User: What chemical problem does this site on 6-carboxy-5,6,7,8-tetrahydropterin synthase from Planctomycetota pose for a 64-residue minibinder?

The target sequence is: MSSAPDPAPFSLEVEVEFAAAHAIVLMGERERLHGHNWRVVVSVAGDRLDGEELLCDFHAIERMLGAIVAPFRDGNLNETAPFDRVNPTAEAVARYIGAELAAALIRTTPTVHLEWVRVTEAPRCTAVVRLARAQRQQP

The starting binder is: NEDDDLFEDFTEEELEAILEYIPELEEMIEEARKNGNEDEAEFYSWIAYALYRALLRNFRRQQQ

Backbone model:
Amino acid sequence: MSSAPDPAPFSLEVEVEFAAAHAIVLMGERERLHGHNWRVVVSVAGDRLDGEELLCDFHAIERMLGAIVAPFRDGNLNETAPFDRVNPTAEAVARYIGAELAAALIRTTPTVHLEWVRVTEAPRCTAVVRLARAQRQQP
Amino acid sequence: NEDDDLFEDFTEEELEAILEYIPELEEMIEEARKNGNEDEAEFYSWIAYALYRALLRNFRRQQQ
């Protein structure tokens, strides 16, 4: 018998891209500043469709995701909070975006929850952050 | 069509949702740390910080 909860029956994926430079500390040394075209995909999931057969307003999700990444667009991550203090690895970027989106969903769209965020900074190099059981059960 | 400020004043429902979730999130942080899952606890802490910032922004807007 599995102890893991079943996945929610519905999910939507929303994607944004932005160009930004970063320099990470790697093995104790800071690399040279360089740029990527960052690709972000988020998955939001839920158990029920509404009366119009929609899981949620994914355009609202898209706008929230866009707002979260807007400060990074065409800039230097190392000069933009929180990466002025946190090593801007793909994993850290995914964690930040995921946390900001999860918080926004709790406020605005509590019928869905964030499942994961994928951040790709280079082809074939994707970091993933997953929320194991963040959703509260509905009565 | 408005500015990108999707986070104008909170509705009563939005505020209730945040306030209801915060204790749950704090328990998740504590449980993750008890189980040695520091990366998980850190992630939940980032969510908590985002929620506290959102509450603070909403409070400041209401004072205007």

Expert: The site is mostly helical, with a strand alongside, and it mixes small alanines and larger nonpolar side chains with arginines and a glutamate. A binder has to cover greasy surface while accommodating the charges beside it. All structures and binding outcomes here are computed predictions, with none measured.

User: Does the pair D9E and A17L improve the binder's affinity?

Expert: No, predicted affinity is steady. Loop residue 9 gives up a glancing contact with target R107, while the larger L17 in helix 2 only brushes target I106, R107 and P110. The starting sequence remains the working design.

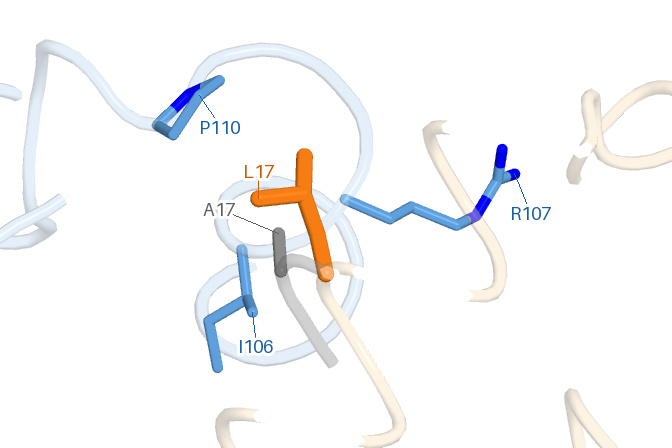
A17L is shown with the old side chain gray, the new one orange, and target I106, R107 and P110 blue. These views use one predicted model apiece and draw its polar contacts as dashes; only those that persist from model to model count as bonds in the text.

User: What is the binding consequence of E20A with A54G?

Expert: Improvement, as predicted, so both substitutions are kept. Position 20 loses its salt bridge to target R136, and position 54 has no lasting contact either way. Elsewhere, binder D5 pairs with target R63 and binder L6 meets target A67, but the contacts don't clearly explain the gain.

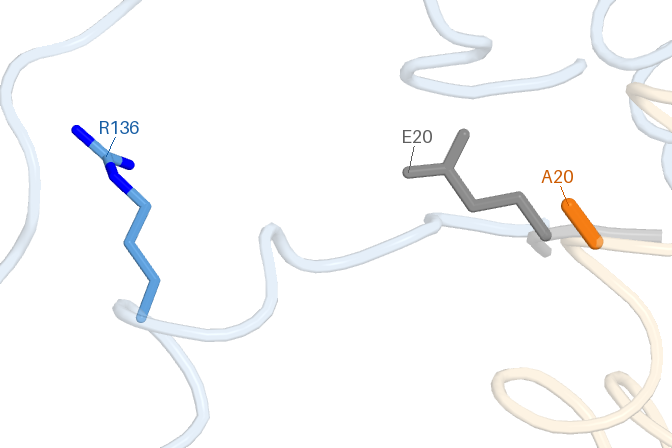
E20A is shown with target R136.

User: What is the verdict on D3I with D39S?

Expert: Favourable; predicted binding goes up. In helix 1, D3 only grazes target R63, whereas I3 rests against target M64 and I68. Covering that nonpolar patch plausibly outweighs losing the binder's D5 salt bridge and an L6 backbone hydrogen bond. Position 39 makes no stable contact, though its share can't be separated. Both join the working design.

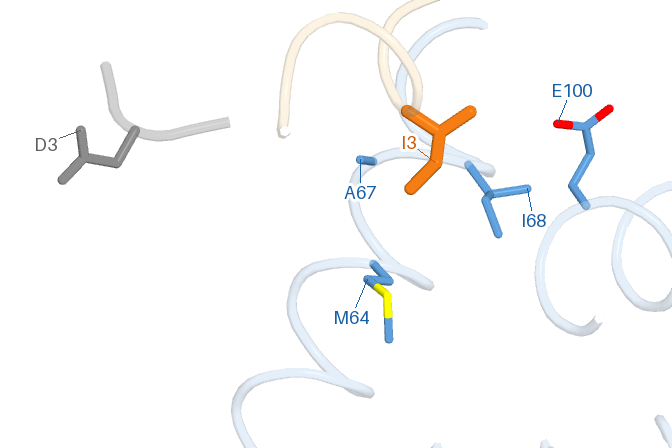
D3I is shown with target M64, A67, I68 and E100, the old binder laid onto the new pose.

User: Weaker or stronger with L6H and D9R?

Expert: Weaker, by prediction. L6 lies against target M64 and A67, and the more polar histidine holds neither. R9 loses the light touch on target R107. Binder I3 and F7 also shed contacts, suggesting that helix 1 loosens, and the candidate is dropped.

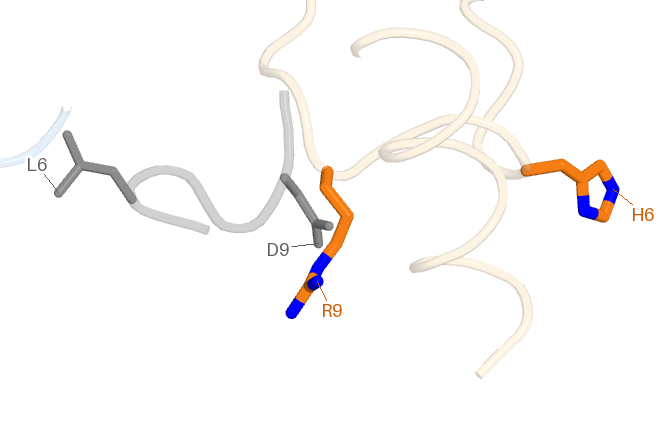
L6H and D9R are shown with the old binder laid onto the new pose.

User: Do A50E and L51Y raise affinity?

Expert: No, computed affinity drops. In helix 3, A50 skims target A99, E100 and A103, and L51 sits on A103. The candidate binds in a different pose, with E50 on target A103 and Y51 on target I106. Added bulk, or an acid near target E100, may force that shift.

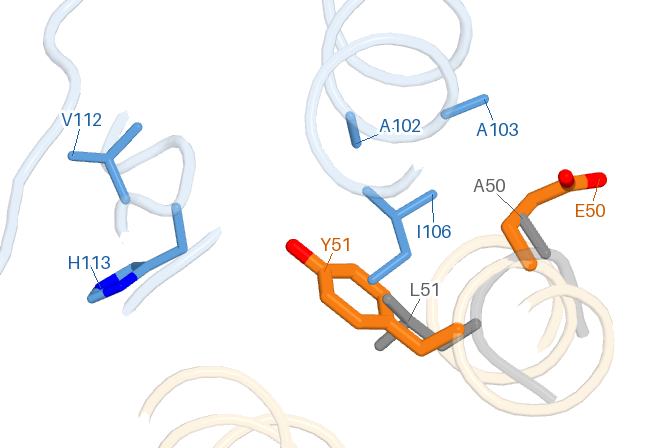
L51Y and A50E are shown with target A102, A103, I106, V112 and H113, the old binder laid onto the new pose.

User: What verdict describes the effect of E2Q, M28Y and E42R?

Expert: Decline, in the prediction. Q2 keeps the contact with target P71, and Y28 gains one with target A134. However, E42 forms a salt bridge with target R95, and R42 puts a positive charge there instead. Repulsion is a likely cause, though it isn't isolated.

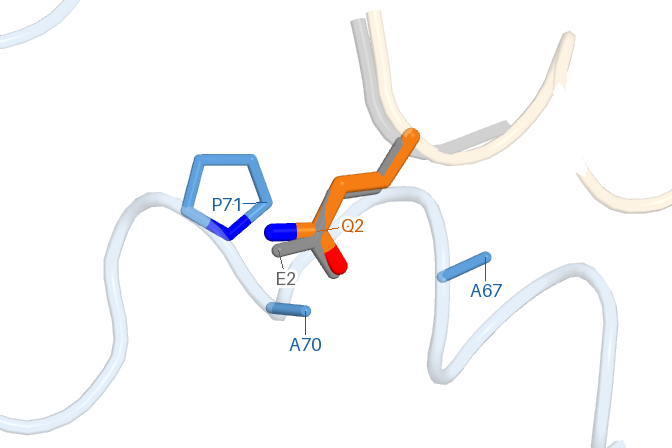
E2Q is shown with target A67, A70 and P71.

User: How would you judge R53E?

Expert: Unfavourable; predicted binding falls sharply. Binder R53 forms a salt bridge with target E100, while E53 finds no partner. This single substitution suggests that the target's acid needs an opposite charge facing it.

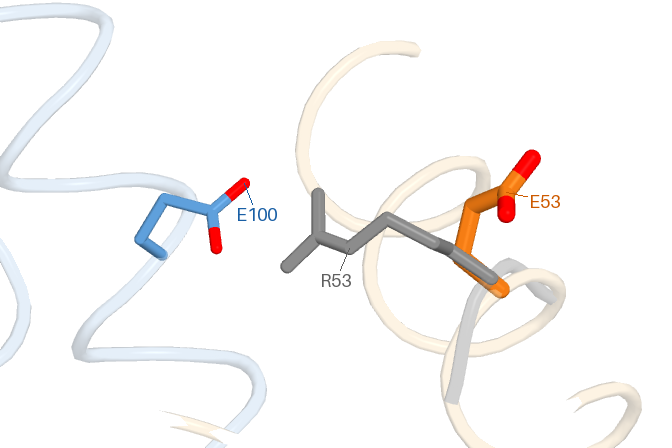
R53E is shown with target E100.

User: Is the binder weaker or stronger with F10T and Y21E?

Expert: Weaker, as modelled. The F10 ring lies against target R107, where threonine offers a hydrogen bond instead. E21 still reaches target I106, but a carboxylate is a poor match for isoleucine. Either loss of nonpolar surface could be responsible.

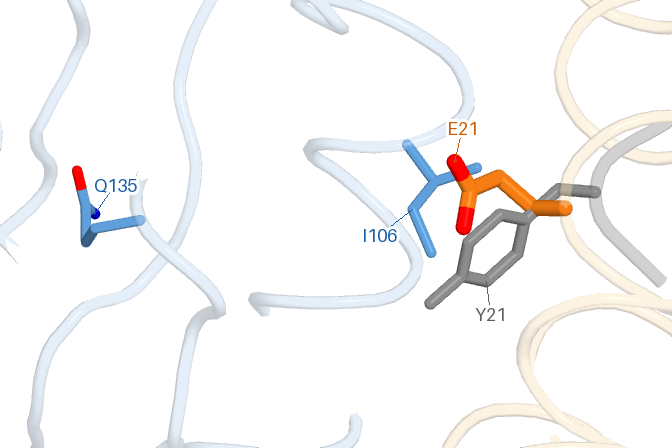
Y21E is shown with target I106 and Q135.

User: Does affinity improve with E2V and F10D?

Expert: No, it is predicted to drop. Position 2 moves from target P71 to A67. D10 replaces the ring's packing with a salt bridge to target R107, but binder E14 loses its own bridge to that arginine. The new acid may simply displace an existing partner.

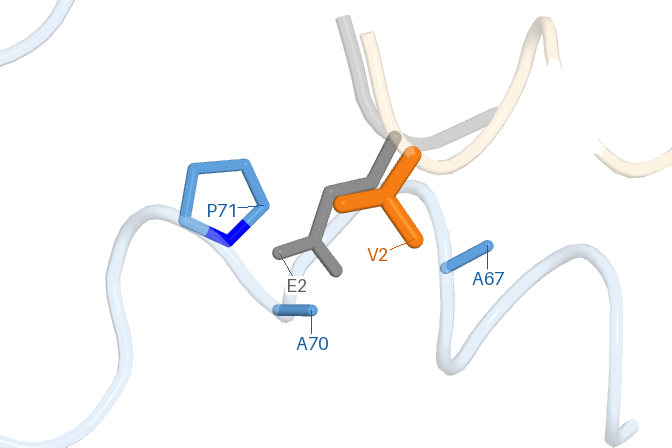
E2V is shown with target A67, A70 and P71.

User: Sum up I3M, Y21W and A50M.

Expert: Decline, and a large one by prediction. M3 lets go of target M64 and I68. W21 adds target Q138 and P139 to its I106 contact, and M50 presses against target Y96, A99 and E100, while binder W46 loses target V86. The extra contacts apparently can't compensate for disturbing existing ones.

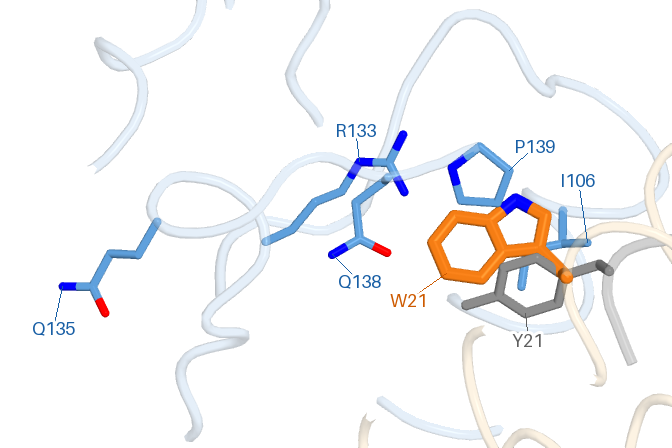
Y21W is shown with target I106, R133, Q135, Q138 and P139.

User: What verdict does F7V get?

Expert: Unfavourable; computed binding goes down. F7 spans target M64, R107 and T108, and valine, probably too short, holds none of them. Binder I3 also leaves target I68, so these helix 1 contacts seem to support one another.

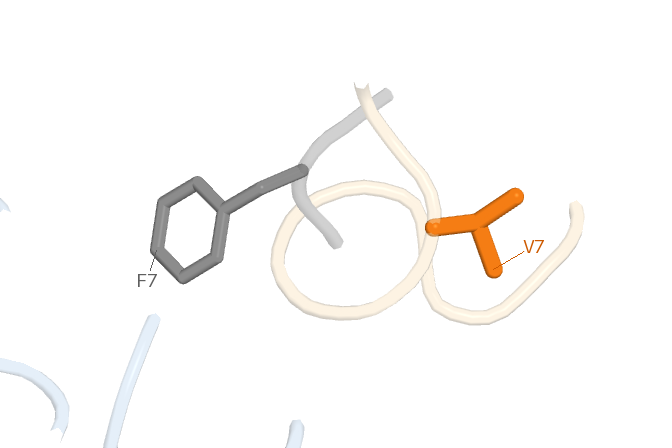
F7V is shown with the old binder laid onto the new pose.

User: Stronger or weaker with Y44F and R53M?

Expert: Weaker, the prediction says. Position 44 goes from no settled contact to a faint one with target L131. Neutral M53 loses the salt bridge to target E100, and helix 1 loses some packing. Together with R53E, this points to the positive charge being useful.

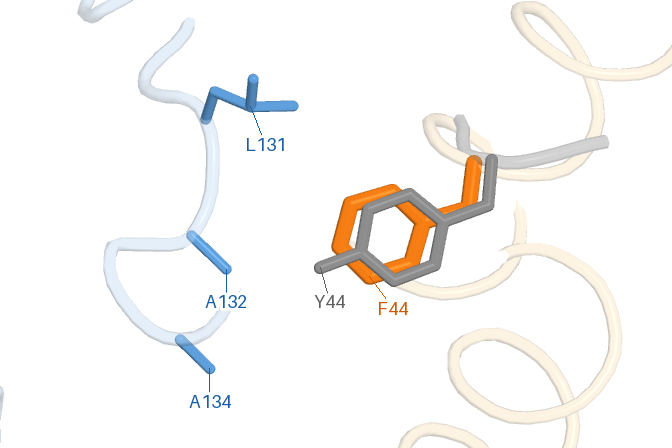
Y44F is shown with target L131, A132 and A134.

User: Does Y44E improve affinity?

Expert: No, predicted affinity drops steeply. Neither residue contacts the target consistently, so direct contacts don't explain it. Farther away, binder F7 loses target M64, while binder L6 and L51 gain contacts. A position that looks idle isn't necessarily free to change.

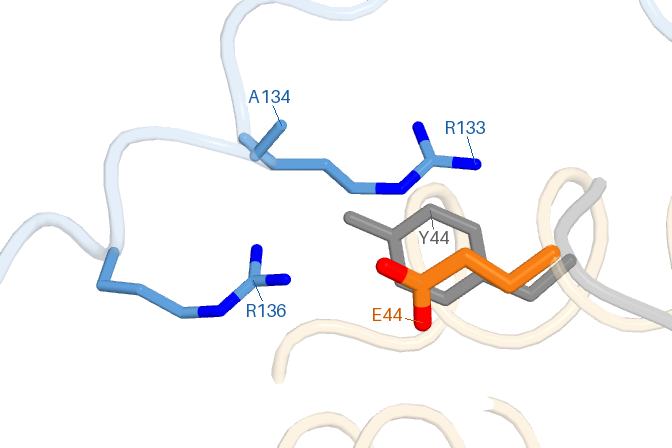
Y44E is shown with target R133, A134 and R136.

User: Give me a verdict on F10K with F43R.

Expert: Decline, predicted to be severe, and the candidate can't be placed reliably on the target. In the working design, F43 nestles among target R95, G98, A99, V129 and L131, and F10 leans on target R107. Each substitution swaps a ring for a positive charge near an arginine, so either could disrupt the interface.

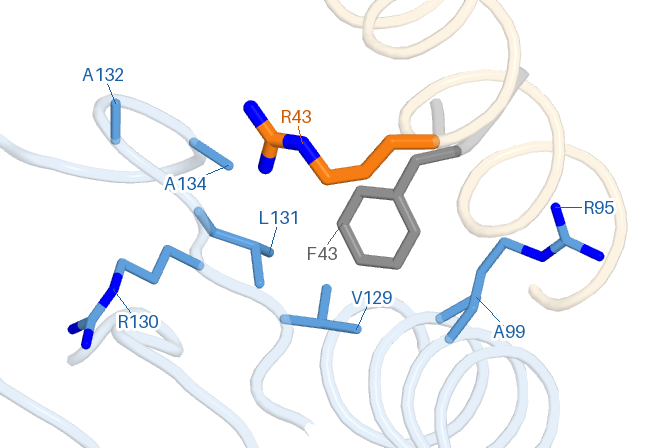
F43R is shown with target R95, A99, V129 and L131, the variant laid onto the earlier design's pose.

User: What is your verdict on F10M?

Expert: Favourable; predicted binding rises, and M10 enters the working design. Like phenylalanine, it lies against target R107, while binder F7 gains target A104 and binder L51 gains target I106. A flexible nonpolar chain may preserve the packing while letting the rest of the binder settle.

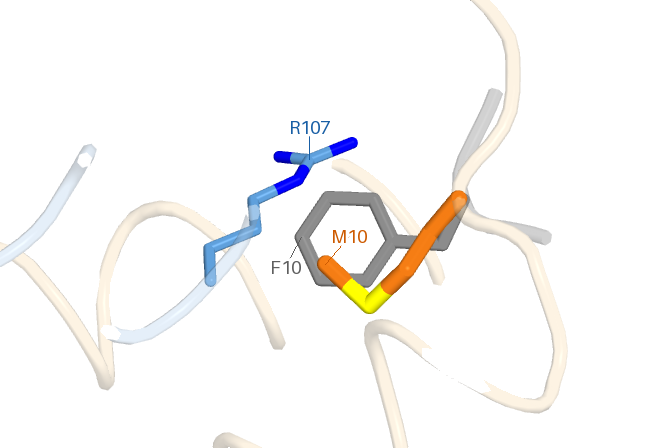
F10M is shown with target R107.

User: Weaker or stronger with E2D and I3H?

Expert: Weaker, as computed. D2 loses light contacts with target A67 and A70, and H3 comes off target M64 and I68. Binder L6 and F7 lose contacts too. Since methionine also misses this patch, isoleucine's shape may matter alongside its nonpolar character.

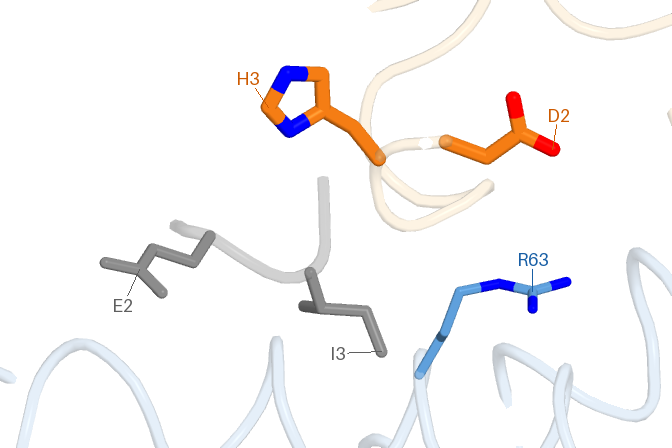
I3H and E2D are shown with target R63, the old binder laid onto the new pose.

User: Do E2L, E40Q and N58H improve affinity?

Expert: Yes, predicted affinity improves, and all three are carried forward. L2 turns a passing touch into packing against target A67, Q40 gains a hydrogen bond to the backbone of target R130, and position 58 stays unengaged. Binder I3 and L6 pick up target A104, while binder F7 leaves target M64, A104 and T108. No one substitution can take the credit.

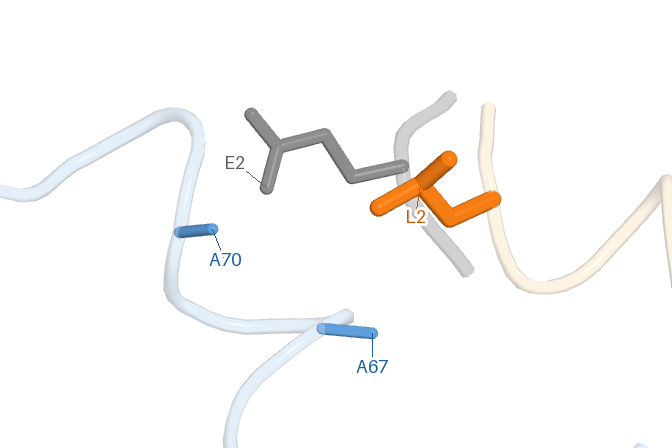
E2L is shown with target A67 and A70.

User: What effect does D9E have alone?

Expert: None is predicted. E9 makes a backbone hydrogen bond with target R107 that D9 lacks, but the charge is the same and the added contact brings no evident benefit. The working design keeps D9.

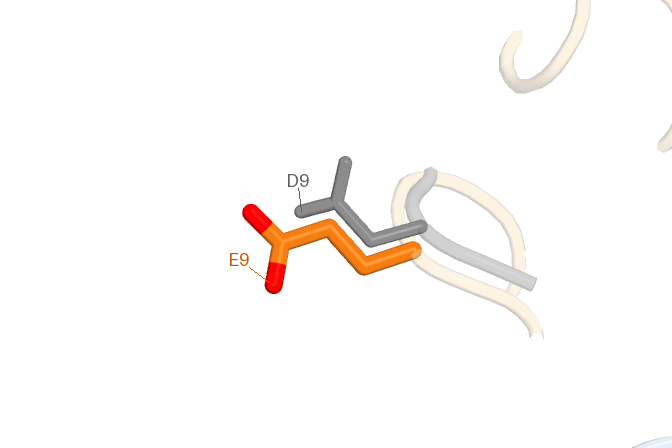
D9E is shown in close-up.

User: How do you rate E14Q for binding?

Expert: Unfavourable; expected binding goes down. Q14 still touches target R107 but cannot form E14's salt bridge, and the helix 1 contacts rearrange. The two side chains are similar in size, so the charge is probably what counts, and E14 stays.

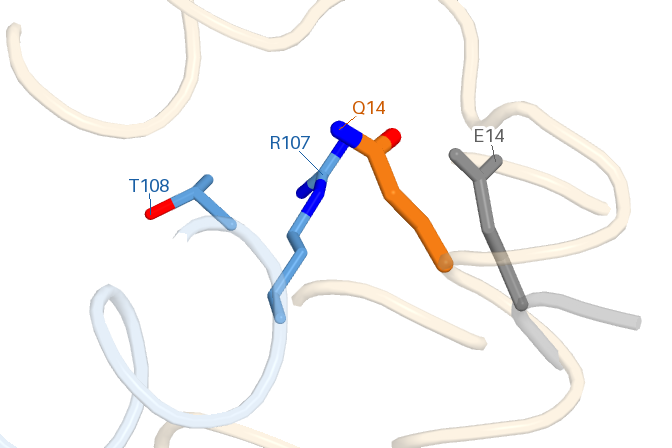
E14Q is shown with target R107 and T108.

User: Which design is best overall?

Expert: It carries E2L, D3I, F10M, E20A, D39S, E40Q, A54G and N58H. Its interface is confidently modelled, and its predicted binding is far better than at the start.

Its sequence is: NLIDDLFEDMTEEELEAILAYIPELEEMIEEARKNGNESQAEFYSWIAYALYRGLLRHFRRQQQ

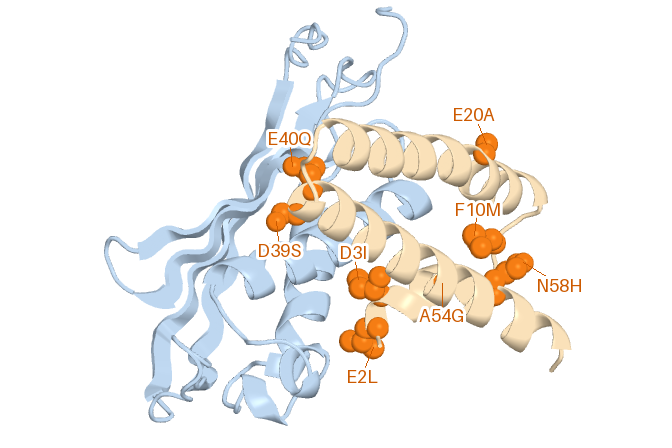
The final complex is shown with the target pale blue, the binder pale orange, and side chains that differ from the start as orange spheres.

User: What does this target want from a binder?

Expert: The predictions favour a nonpolar face on helix 1, with L2, I3 and L6 covering target M64, A67, I68 and A104. Around target R107, they favour a large side chain like F7, an acid at 14, and methionine over phenylalanine at 10. Binder I18 also rests on that arginine, and binder Y21 covers target I106.

On helix 3, aromatic F43 sits by target G98, V129 and L131, and W46 by target P82, V86 and Y96, while I47 and L51 cover the target's alanines. These roles rest mainly on modelled contacts, since none of the four is changed alone. Opposite charges complete the fit, with binder R53 facing target E100 and binder E42 facing target R95.

The predictions argue against reversing those charges, shrinking F7 or placing an acid at binder position 44. Less certainly, because those substitutions come in combinations, they also disfavour bulk at 50, a charge at 43, and polar side chains at 3, 6 or 10.